Designing a minibinder against aminoacrylate peracid reductase

The target is a bacterial aminoacrylate peracid reductase, or possibly one domain of it.

Target sequence: MKHQTILPDGWPMPKGYSNGILAAKGRTLFLAGQVGWTPEEKFASDKLVPQFEQALKNIKSIVEKAGGSVTDICKMTCFCKDRNQYLESRKELGTIWKQIMGNHYPCMSMIFVVDLLDHPALIEIEAMAVIPD

The starting minibinder, 73 residues long: GKKRRFQVWAQAFEPYMDYGGPALAQVSAVVEVDEDDEDLEEVEALAERLAQEAEEGAEDPDALVQVQVQELR

The predicted pose of the binder on its target:
């Protein structure tokens, strides 16, 4: 079974996100917020782009361990500390996204926050997936 | 048997994921599959083909490609 994107009639095609995803029948996987630390819980970088890459890899590892793939991720909420740094990095972040997520874009929110719990985290990404039957 | 119809879109756009910009290329097609089709391989194959067409149509190696699939009533 395949998840479907949902676009109301007459709405413009979204770029870099989905307006709705109707999940196939399956089991729901909730993913805790992932920061850009390695599996050993160490930050290899204090820069946004490397942290974003590692956070996405962590998310992919969790989904794959549960028997799914990145295309099973239906919702993603990103918490980022510095809006200007994000905007300056968009091309590099897009390249990383393509490498890890391919052509798949979940329903998404990008939210800028004052701080994150685990210094020196610059971004934290939580997600929800449905692993089809 | 009865058929299921899927609309598939692919679009290529600039790497500004959270901004609305014009698509560099956009293609779409419909595929019909048997209602008993459990794995939807034809839908996936179409999605892969359209993604490649959008990427080529963009003529920009940095373009991002997004694919969408929706079943038609």

The target's site comprises a strand (Gln4 to Ile6), a loop (Met13 to Ser18), a helical face (Arg90 to Lys98) and a loop carrying Asn103 and Tyr105. All structures and binding effects here are computed, not measured.

Each design modifies the baseline, the best binder so far, and its replacements carry forward only if predicted affinity rises.

1. Q: What does p.Phe13Tyr + p.Glu55Ala + p.Gln66Val do? A: Predicted affinity falls sharply. Alanine cannot keep binder Glu55's salt bridge to target Lys98, and valine lacks the amide that hydrogen-bonds to the backbone of target Gly16 and Tyr17. These are only plausible causes, since the new complex cannot be modelled reliably.

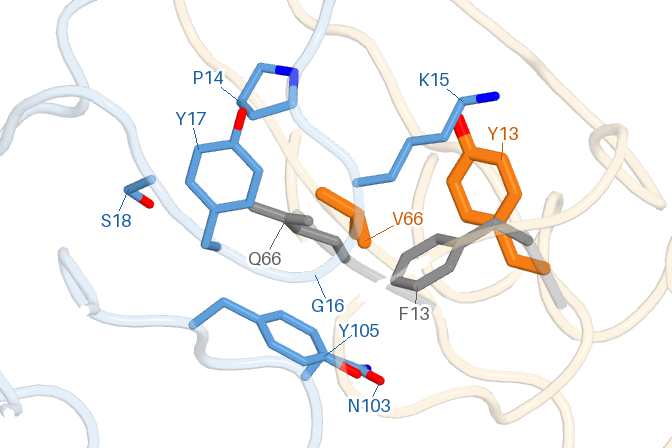
Replacements p.Gln66Val + p.Phe13Tyr, old side chains gray and new orange, with target residues including Gly16 and Tyr17 in blue. Here and below, any dashes link polar atoms that lie close in one sampled model; the discussion ignores those that don't recur across predictions.

2. Q: How does p.Trp9Arg + p.Met17Ala fare? A: Predicted affinity rises, and both replacements stay. Arginine lies against target Met13, as tryptophan does, while alanine gives up target Trp97 and only grazes Arg90. Binder Tyr19 gains a backbone hydrogen bond to target Lys15, so the binder loop may settle better.

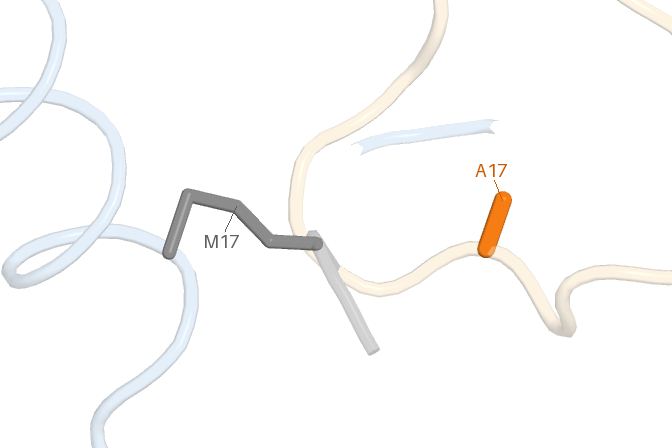
Replacement p.Met17Ala, with the old binder overlaid on the new pose and no target residue near enough to draw.

3. Q: What about p.Gln70Leu + p.Glu71Asp? A: Predicted affinity falls. Nonpolar leucine loses the hydrogen bond to target Leu7's backbone, and the shorter aspartate loses those to target Gln4. Binder Val67 also releases target Asn103, suggesting that the binder's third strand loosens.

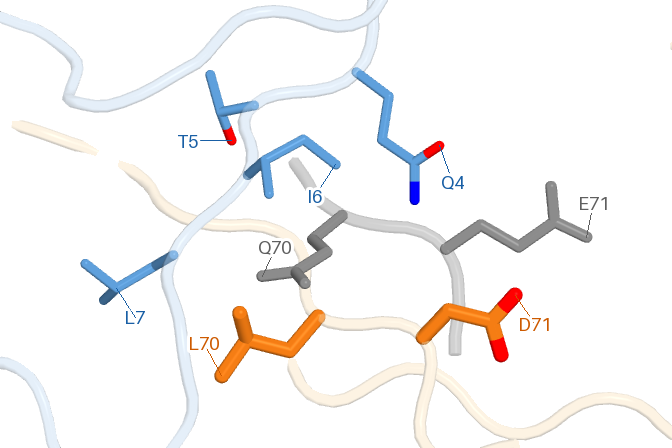
Replacements p.Gln70Leu + p.Glu71Asp beside target Gln4 to Leu7.

4. Q: What follows from p.Arg9Leu + p.Glu55Ser + p.Gln68Asn? A: A fall in predicted affinity. Leucine still meets target Met13, but serine drops the salt bridge to target Lys98 and asparagine no longer reaches target Thr5. Either shortening could contribute.

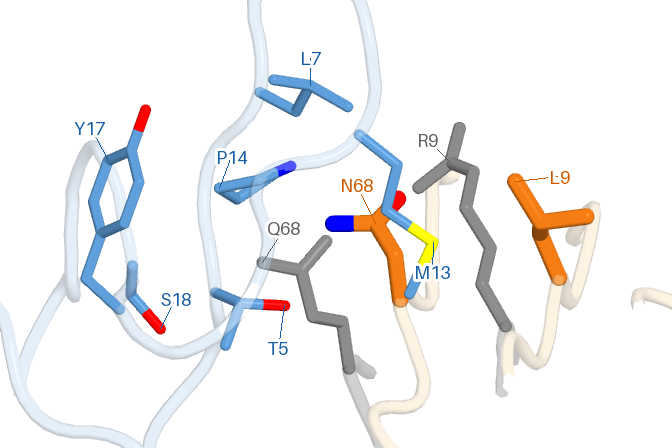
Replacements p.Gln68Asn + p.Arg9Leu with target Thr5 and Met13.

5. Q: And p.Gln11Met + p.Leu40Phe + p.Gln70Glu? A: Predicted affinity holds about level, so the baseline stands. Methionine forfeits a hydrogen bond to target Pro14, and glutamate trades one to target Leu7 for a like charge near target Asp9. Phenylalanine's contact with target Met1 and new bonds from binder Gln68 to target Thr5 may compensate.

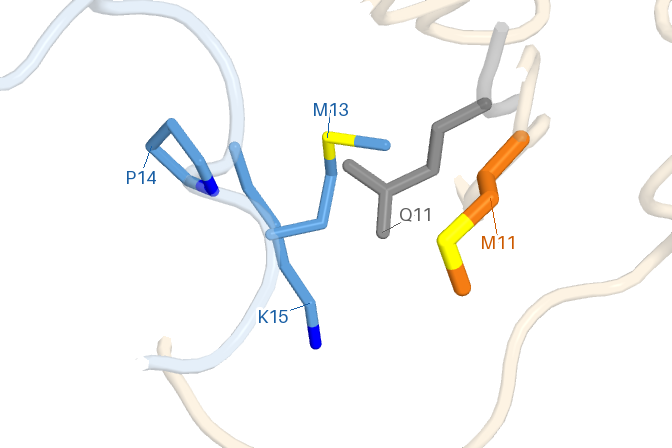
Replacement p.Gln11Met beside target Met13, Pro14 and Lys15.

6. Q: What happens with p.Arg9Met + p.Val65Ser? A: Predicted affinity falls. Methionine keeps the contact with target Met13, but small, polar serine hardly reaches target Asn103, which valine covers. Binder Glu55 also loses its salt bridge to target Lys98.

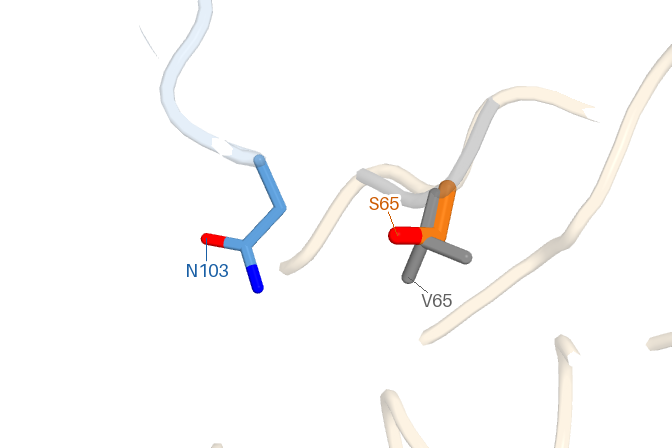
Replacement p.Val65Ser next to target Asn103.

7. Q: How does p.Ala51Tyr + p.Val65Phe + p.Gln66Val compare? A: The design shows a steep fall in predicted affinity. Tyrosine reaches target Asn103, but the bulky phenylalanine only brushes it and binder Val67 lets go of it. The new valine touches target Tyr105 without bonding to the backbone of target Gly16 and Tyr17. Added bulk seems a poor substitute for hydrogen bonds here.

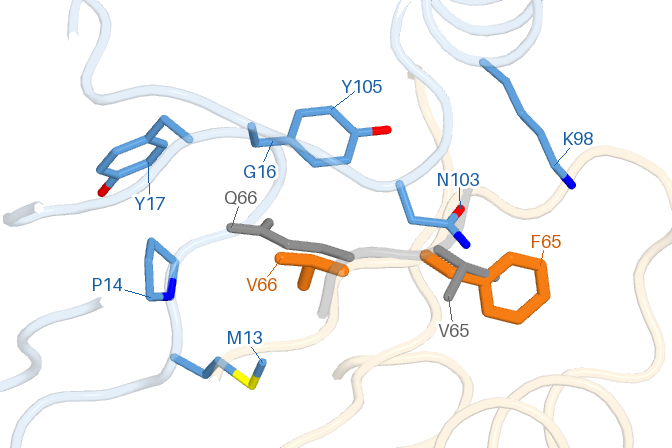
Replacements p.Gln66Val + p.Val65Phe with target Gly16, Tyr17, Asn103 and Tyr105.

8. Q: What comes of p.Phe13Tyr + p.Pro15Thr + p.Glu71Leu? A: Predicted affinity falls. Tyrosine exchanges packing against target Gly16 for a hydrogen bond to its backbone, and leucine retains only a backbone bond to target Gln4. Threonine still touches target Lys91, though losing proline may leave the binder loop floppier.

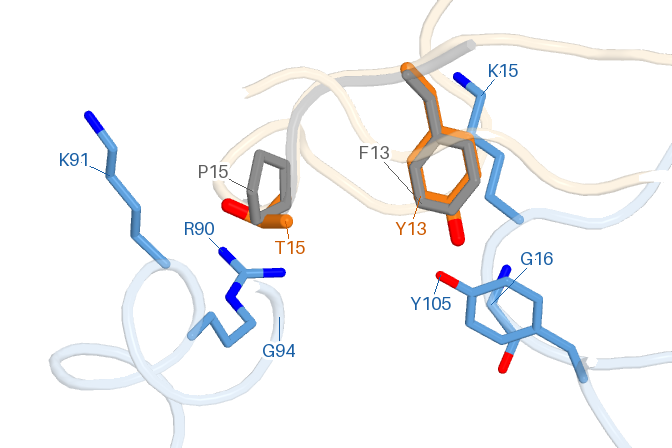
Replacements p.Phe13Tyr + p.Pro15Thr near target Lys15, Gly16 and Lys91.

9. Q: What about p.Tyr16Glu + p.Val69Thr? A: Predicted affinity rises, making this the baseline. Glutamate keeps the contacts with target Arg90 and adds Lys91, positive neighbours that plausibly suit an acid. Threonine, branched like valine and comfortable in strands, loses target Met1 but preserves the backbone pairing with target Thr5.

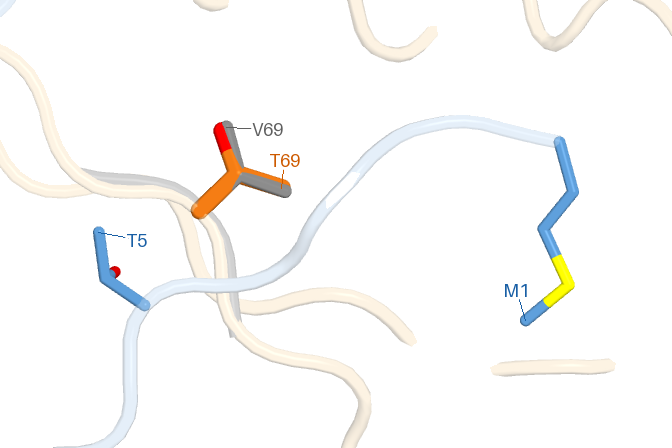
Replacement p.Val69Thr with target Met1 and Thr5.

10. Q: Where does p.Glu16Ser + p.Ala51Asp + p.Glu71Leu lead? A: To a large fall in predicted affinity. Serine largely abandons target Arg90 and Lys91, and leucine loses the hydrogen bonds to target Gln4. Aspartate's new bond to target Asn103 is apparently too little in return.

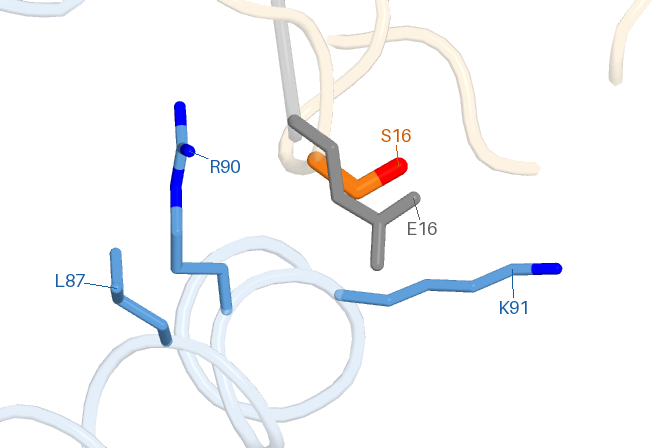
Replacement p.Glu16Ser near target Leu87, Arg90 and Lys91.

11. Q: What does p.Arg9Glu + p.Asp18Tyr + p.Leu64Phe do? A: Predicted affinity falls steeply. Glutamate stays on target Met13 and tyrosine makes only glancing contacts, while phenylalanine leaves target Gly94 for Lys15. The binder shifts, perhaps because the ring cannot fit where leucine meets the helix.

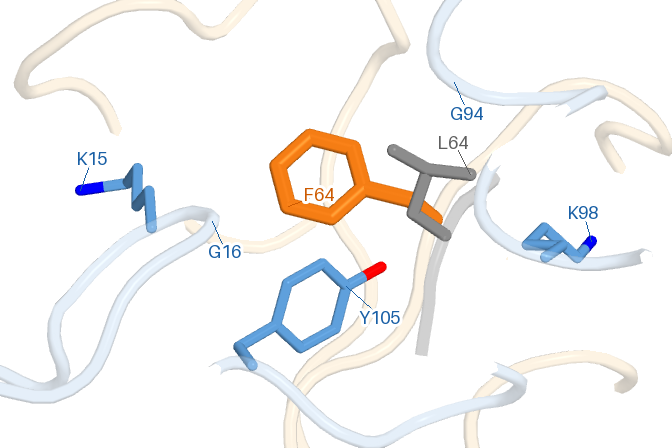
Replacement p.Leu64Phe with target Lys15, Gly94 and Lys98.

12. Q: And p.Tyr19Arg + p.Val67Leu? A: Predicted affinity is essentially unchanged, and neither is kept. Arginine preserves the contacts with target Lys15 and Tyr17, and leucine those with target Asn103. Both positions hydrogen-bond through their backbones, which may explain the tolerance.

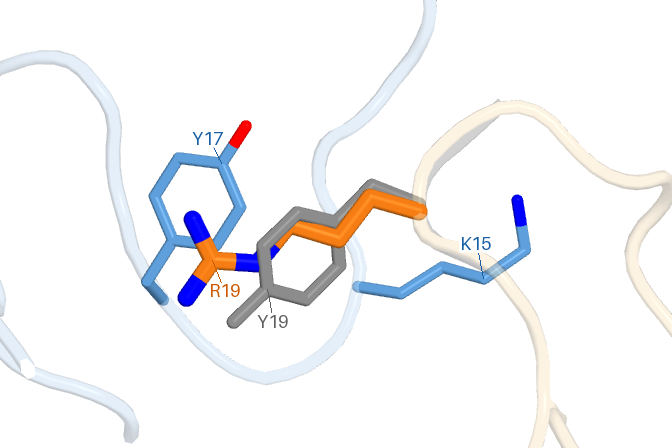
Replacement p.Tyr19Arg beside target Lys15 and Tyr17.

13. Q: How does p.Gln11Ile + p.Glu14Ser + p.Gln66Asn fare? A: Predicted affinity rises, and all three carry forward. Isoleucine trades a hydrogen bond for broader nonpolar contact along target Met13, Pro14 and Lys15. Asparagine's shorter amide bonds to the target backbone at Lys15 and Tyr17, so the pair may fit this loop more snugly. Serine, like the glutamate before it, has no lasting target contact.

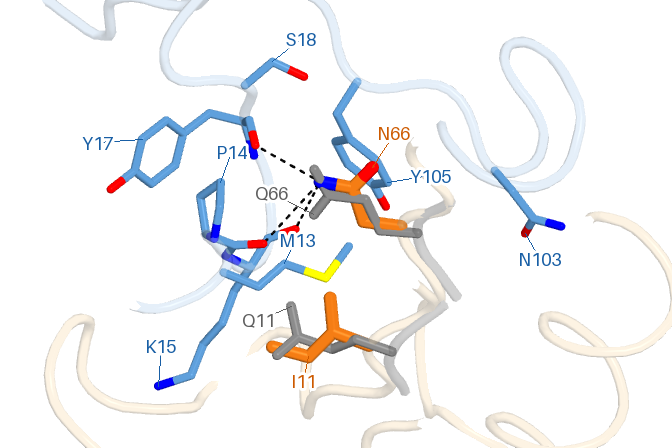
Replacements p.Gln66Asn + p.Gln11Ile with target Met13, Pro14, Lys15 and Tyr17.

14. Q: What follows from p.Arg9Leu + p.Leu64Glu? A: A sharp fall in predicted affinity. The new leucine loses target Leu7. Glutamate leaves target Lys98 but gains a salt bridge to target Arg90 and a hydrogen bond to Tyr105. These may not repay the cost of stripping water from its charge.

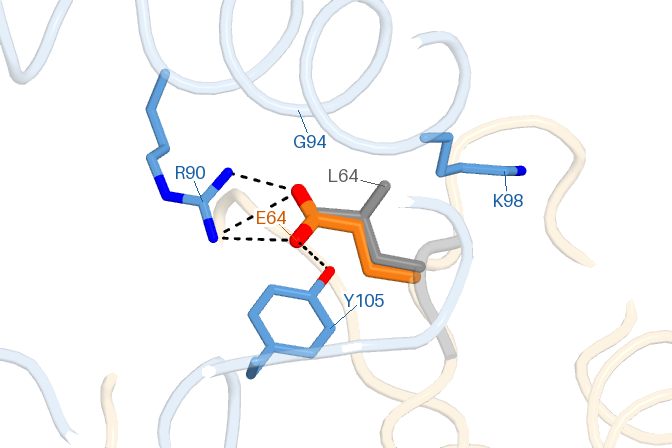
Replacement p.Leu64Glu among target Arg90, Gly94, Lys98 and Tyr105.

15. Q: What happens with p.Asp62Ser + p.Glu71Arg? A: Predicted affinity falls. Neutral serine touches target Lys91 but cannot form aspartate's salt bridge, a likely cost. Arginine retains the backbone bond to target Gln4, while binder Asn66 loses its bond to target Lys15.

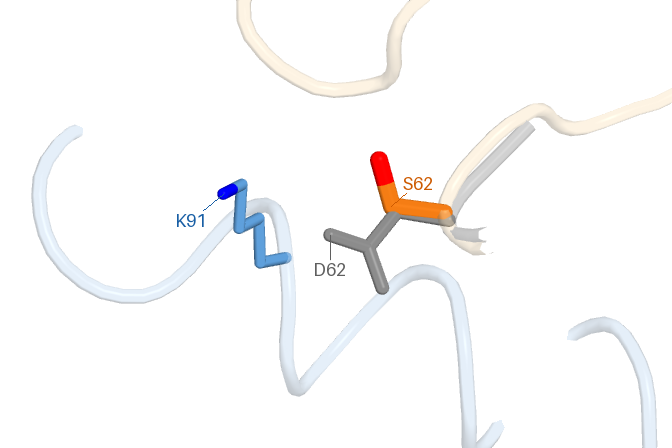
Replacement p.Asp62Ser beside target Lys91.

16. Q: How does p.Glu16Phe + p.Asp18Met + p.Asn66Gln compare? A: Here predicted affinity falls. Phenylalanine keeps the contacts with target Arg90 and Lys91, methionine loses a backbone bond to target Lys15, and glutamine bonds to target Gly16 instead of Lys15. Removing two acids near positive target residues may be the problem.

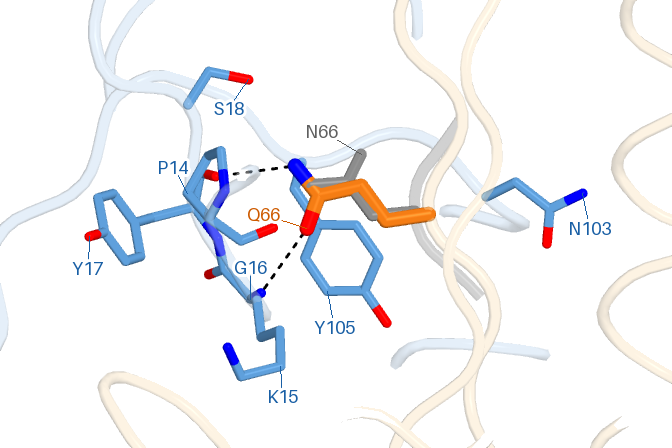
Replacement p.Asn66Gln with target Pro14 to Ser18 and Tyr105.

17. Q: What comes of p.Gly20Trp + p.Gly21Asp + p.Glu55Asp? A: Predicted affinity rises, and all three join the baseline. Tryptophan finds no stable partner, binder Asp21 keeps the backbone bond to target Lys15, and binder Asp55 loses the bridge to target Lys98. Those contacts do not explain the gain. A new salt bridge from binder Asp18 to target Arg90 might, as might a stiffer loop with fewer glycines.

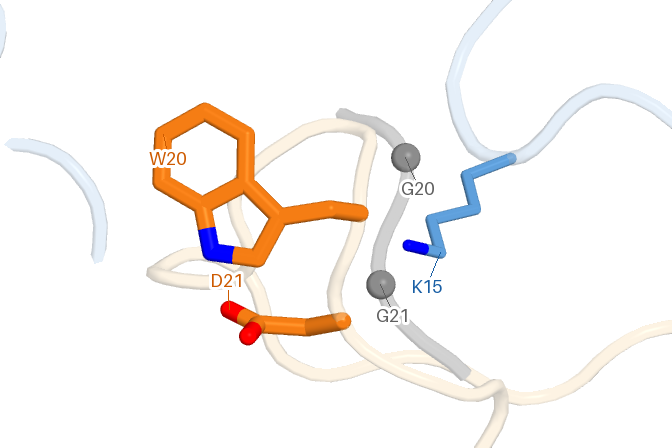
Replacements p.Gly21Asp + p.Gly20Trp with target Lys15.

18. Q: What about p.Asp62Glu + p.Gln68Arg? A: Predicted affinity falls a long way. Glutamate maintains the bridge to target Lys91, but arginine loses glutamine's hydrogen bonds to target Tyr17 and Ser18. Its length may disturb the binder's third strand, which also loses bonds to target Asn103 and Leu7.

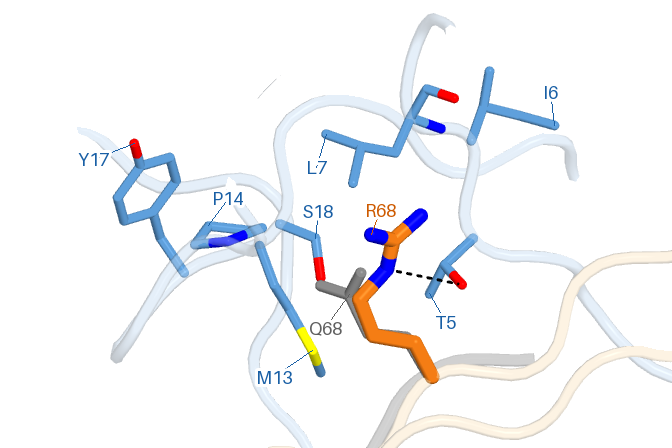
Replacement p.Gln68Arg among target Thr5, Leu7, Met13, Tyr17 and Ser18.

Design 17 is the best overall, with predicted affinity far above the start and a confidently modelled interface. It carries p.Trp9Arg + p.Gln11Ile + p.Glu14Ser + p.Tyr16Glu + p.Met17Ala + p.Gly20Trp + p.Gly21Asp + p.Glu55Asp + p.Gln66Asn + p.Val69Thr.

Final sequence: GKKRRFQVRAIAFSPEADYWDPALAQVSAVVEVDEDDEDLEEVEALAERLAQEADEGAEDPDALVNVQTQELR

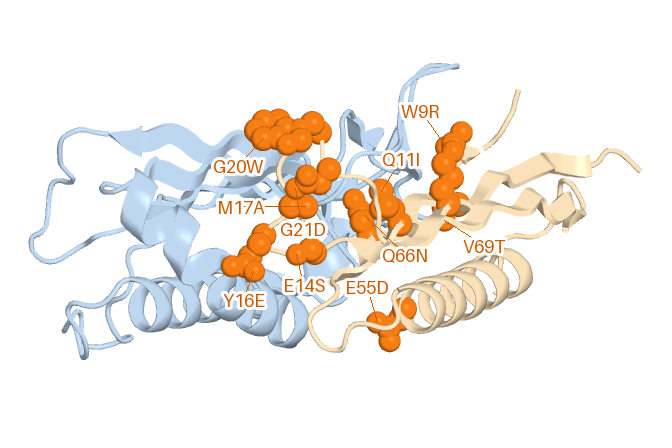
The final complex, target pale blue and binder pale orange, with side chains that differ from the start as orange spheres.

What does this target want? Every design combines replacements, so single-position preferences are inferences. The predictions favor a binder strand whose backbone pairs with target Asn103 and Thr5 through positions 67 and 69. Around these, they favor leucine at 64 and valine at 65 for packing, amides at 66, 68 and 70 for hydrogen bonds to the target backbone, and glutamate at 71.

Against the target's Met13 to Gly16 stretch, the preferred binder residues are Arg9, Ile11 and Phe13. Facing target Arg90 and Lys91, the predictions favor acids at binder positions 16, 18 and 62, whereas the salt bridge to target Lys98 appears dispensable.

Designs fare worse in prediction when the binder has a ring or an acid at 64, serine or phenylalanine at 65, valine at 66, or asparagine or arginine at 68. A new contact seldom seems worth disturbing that strand's fit.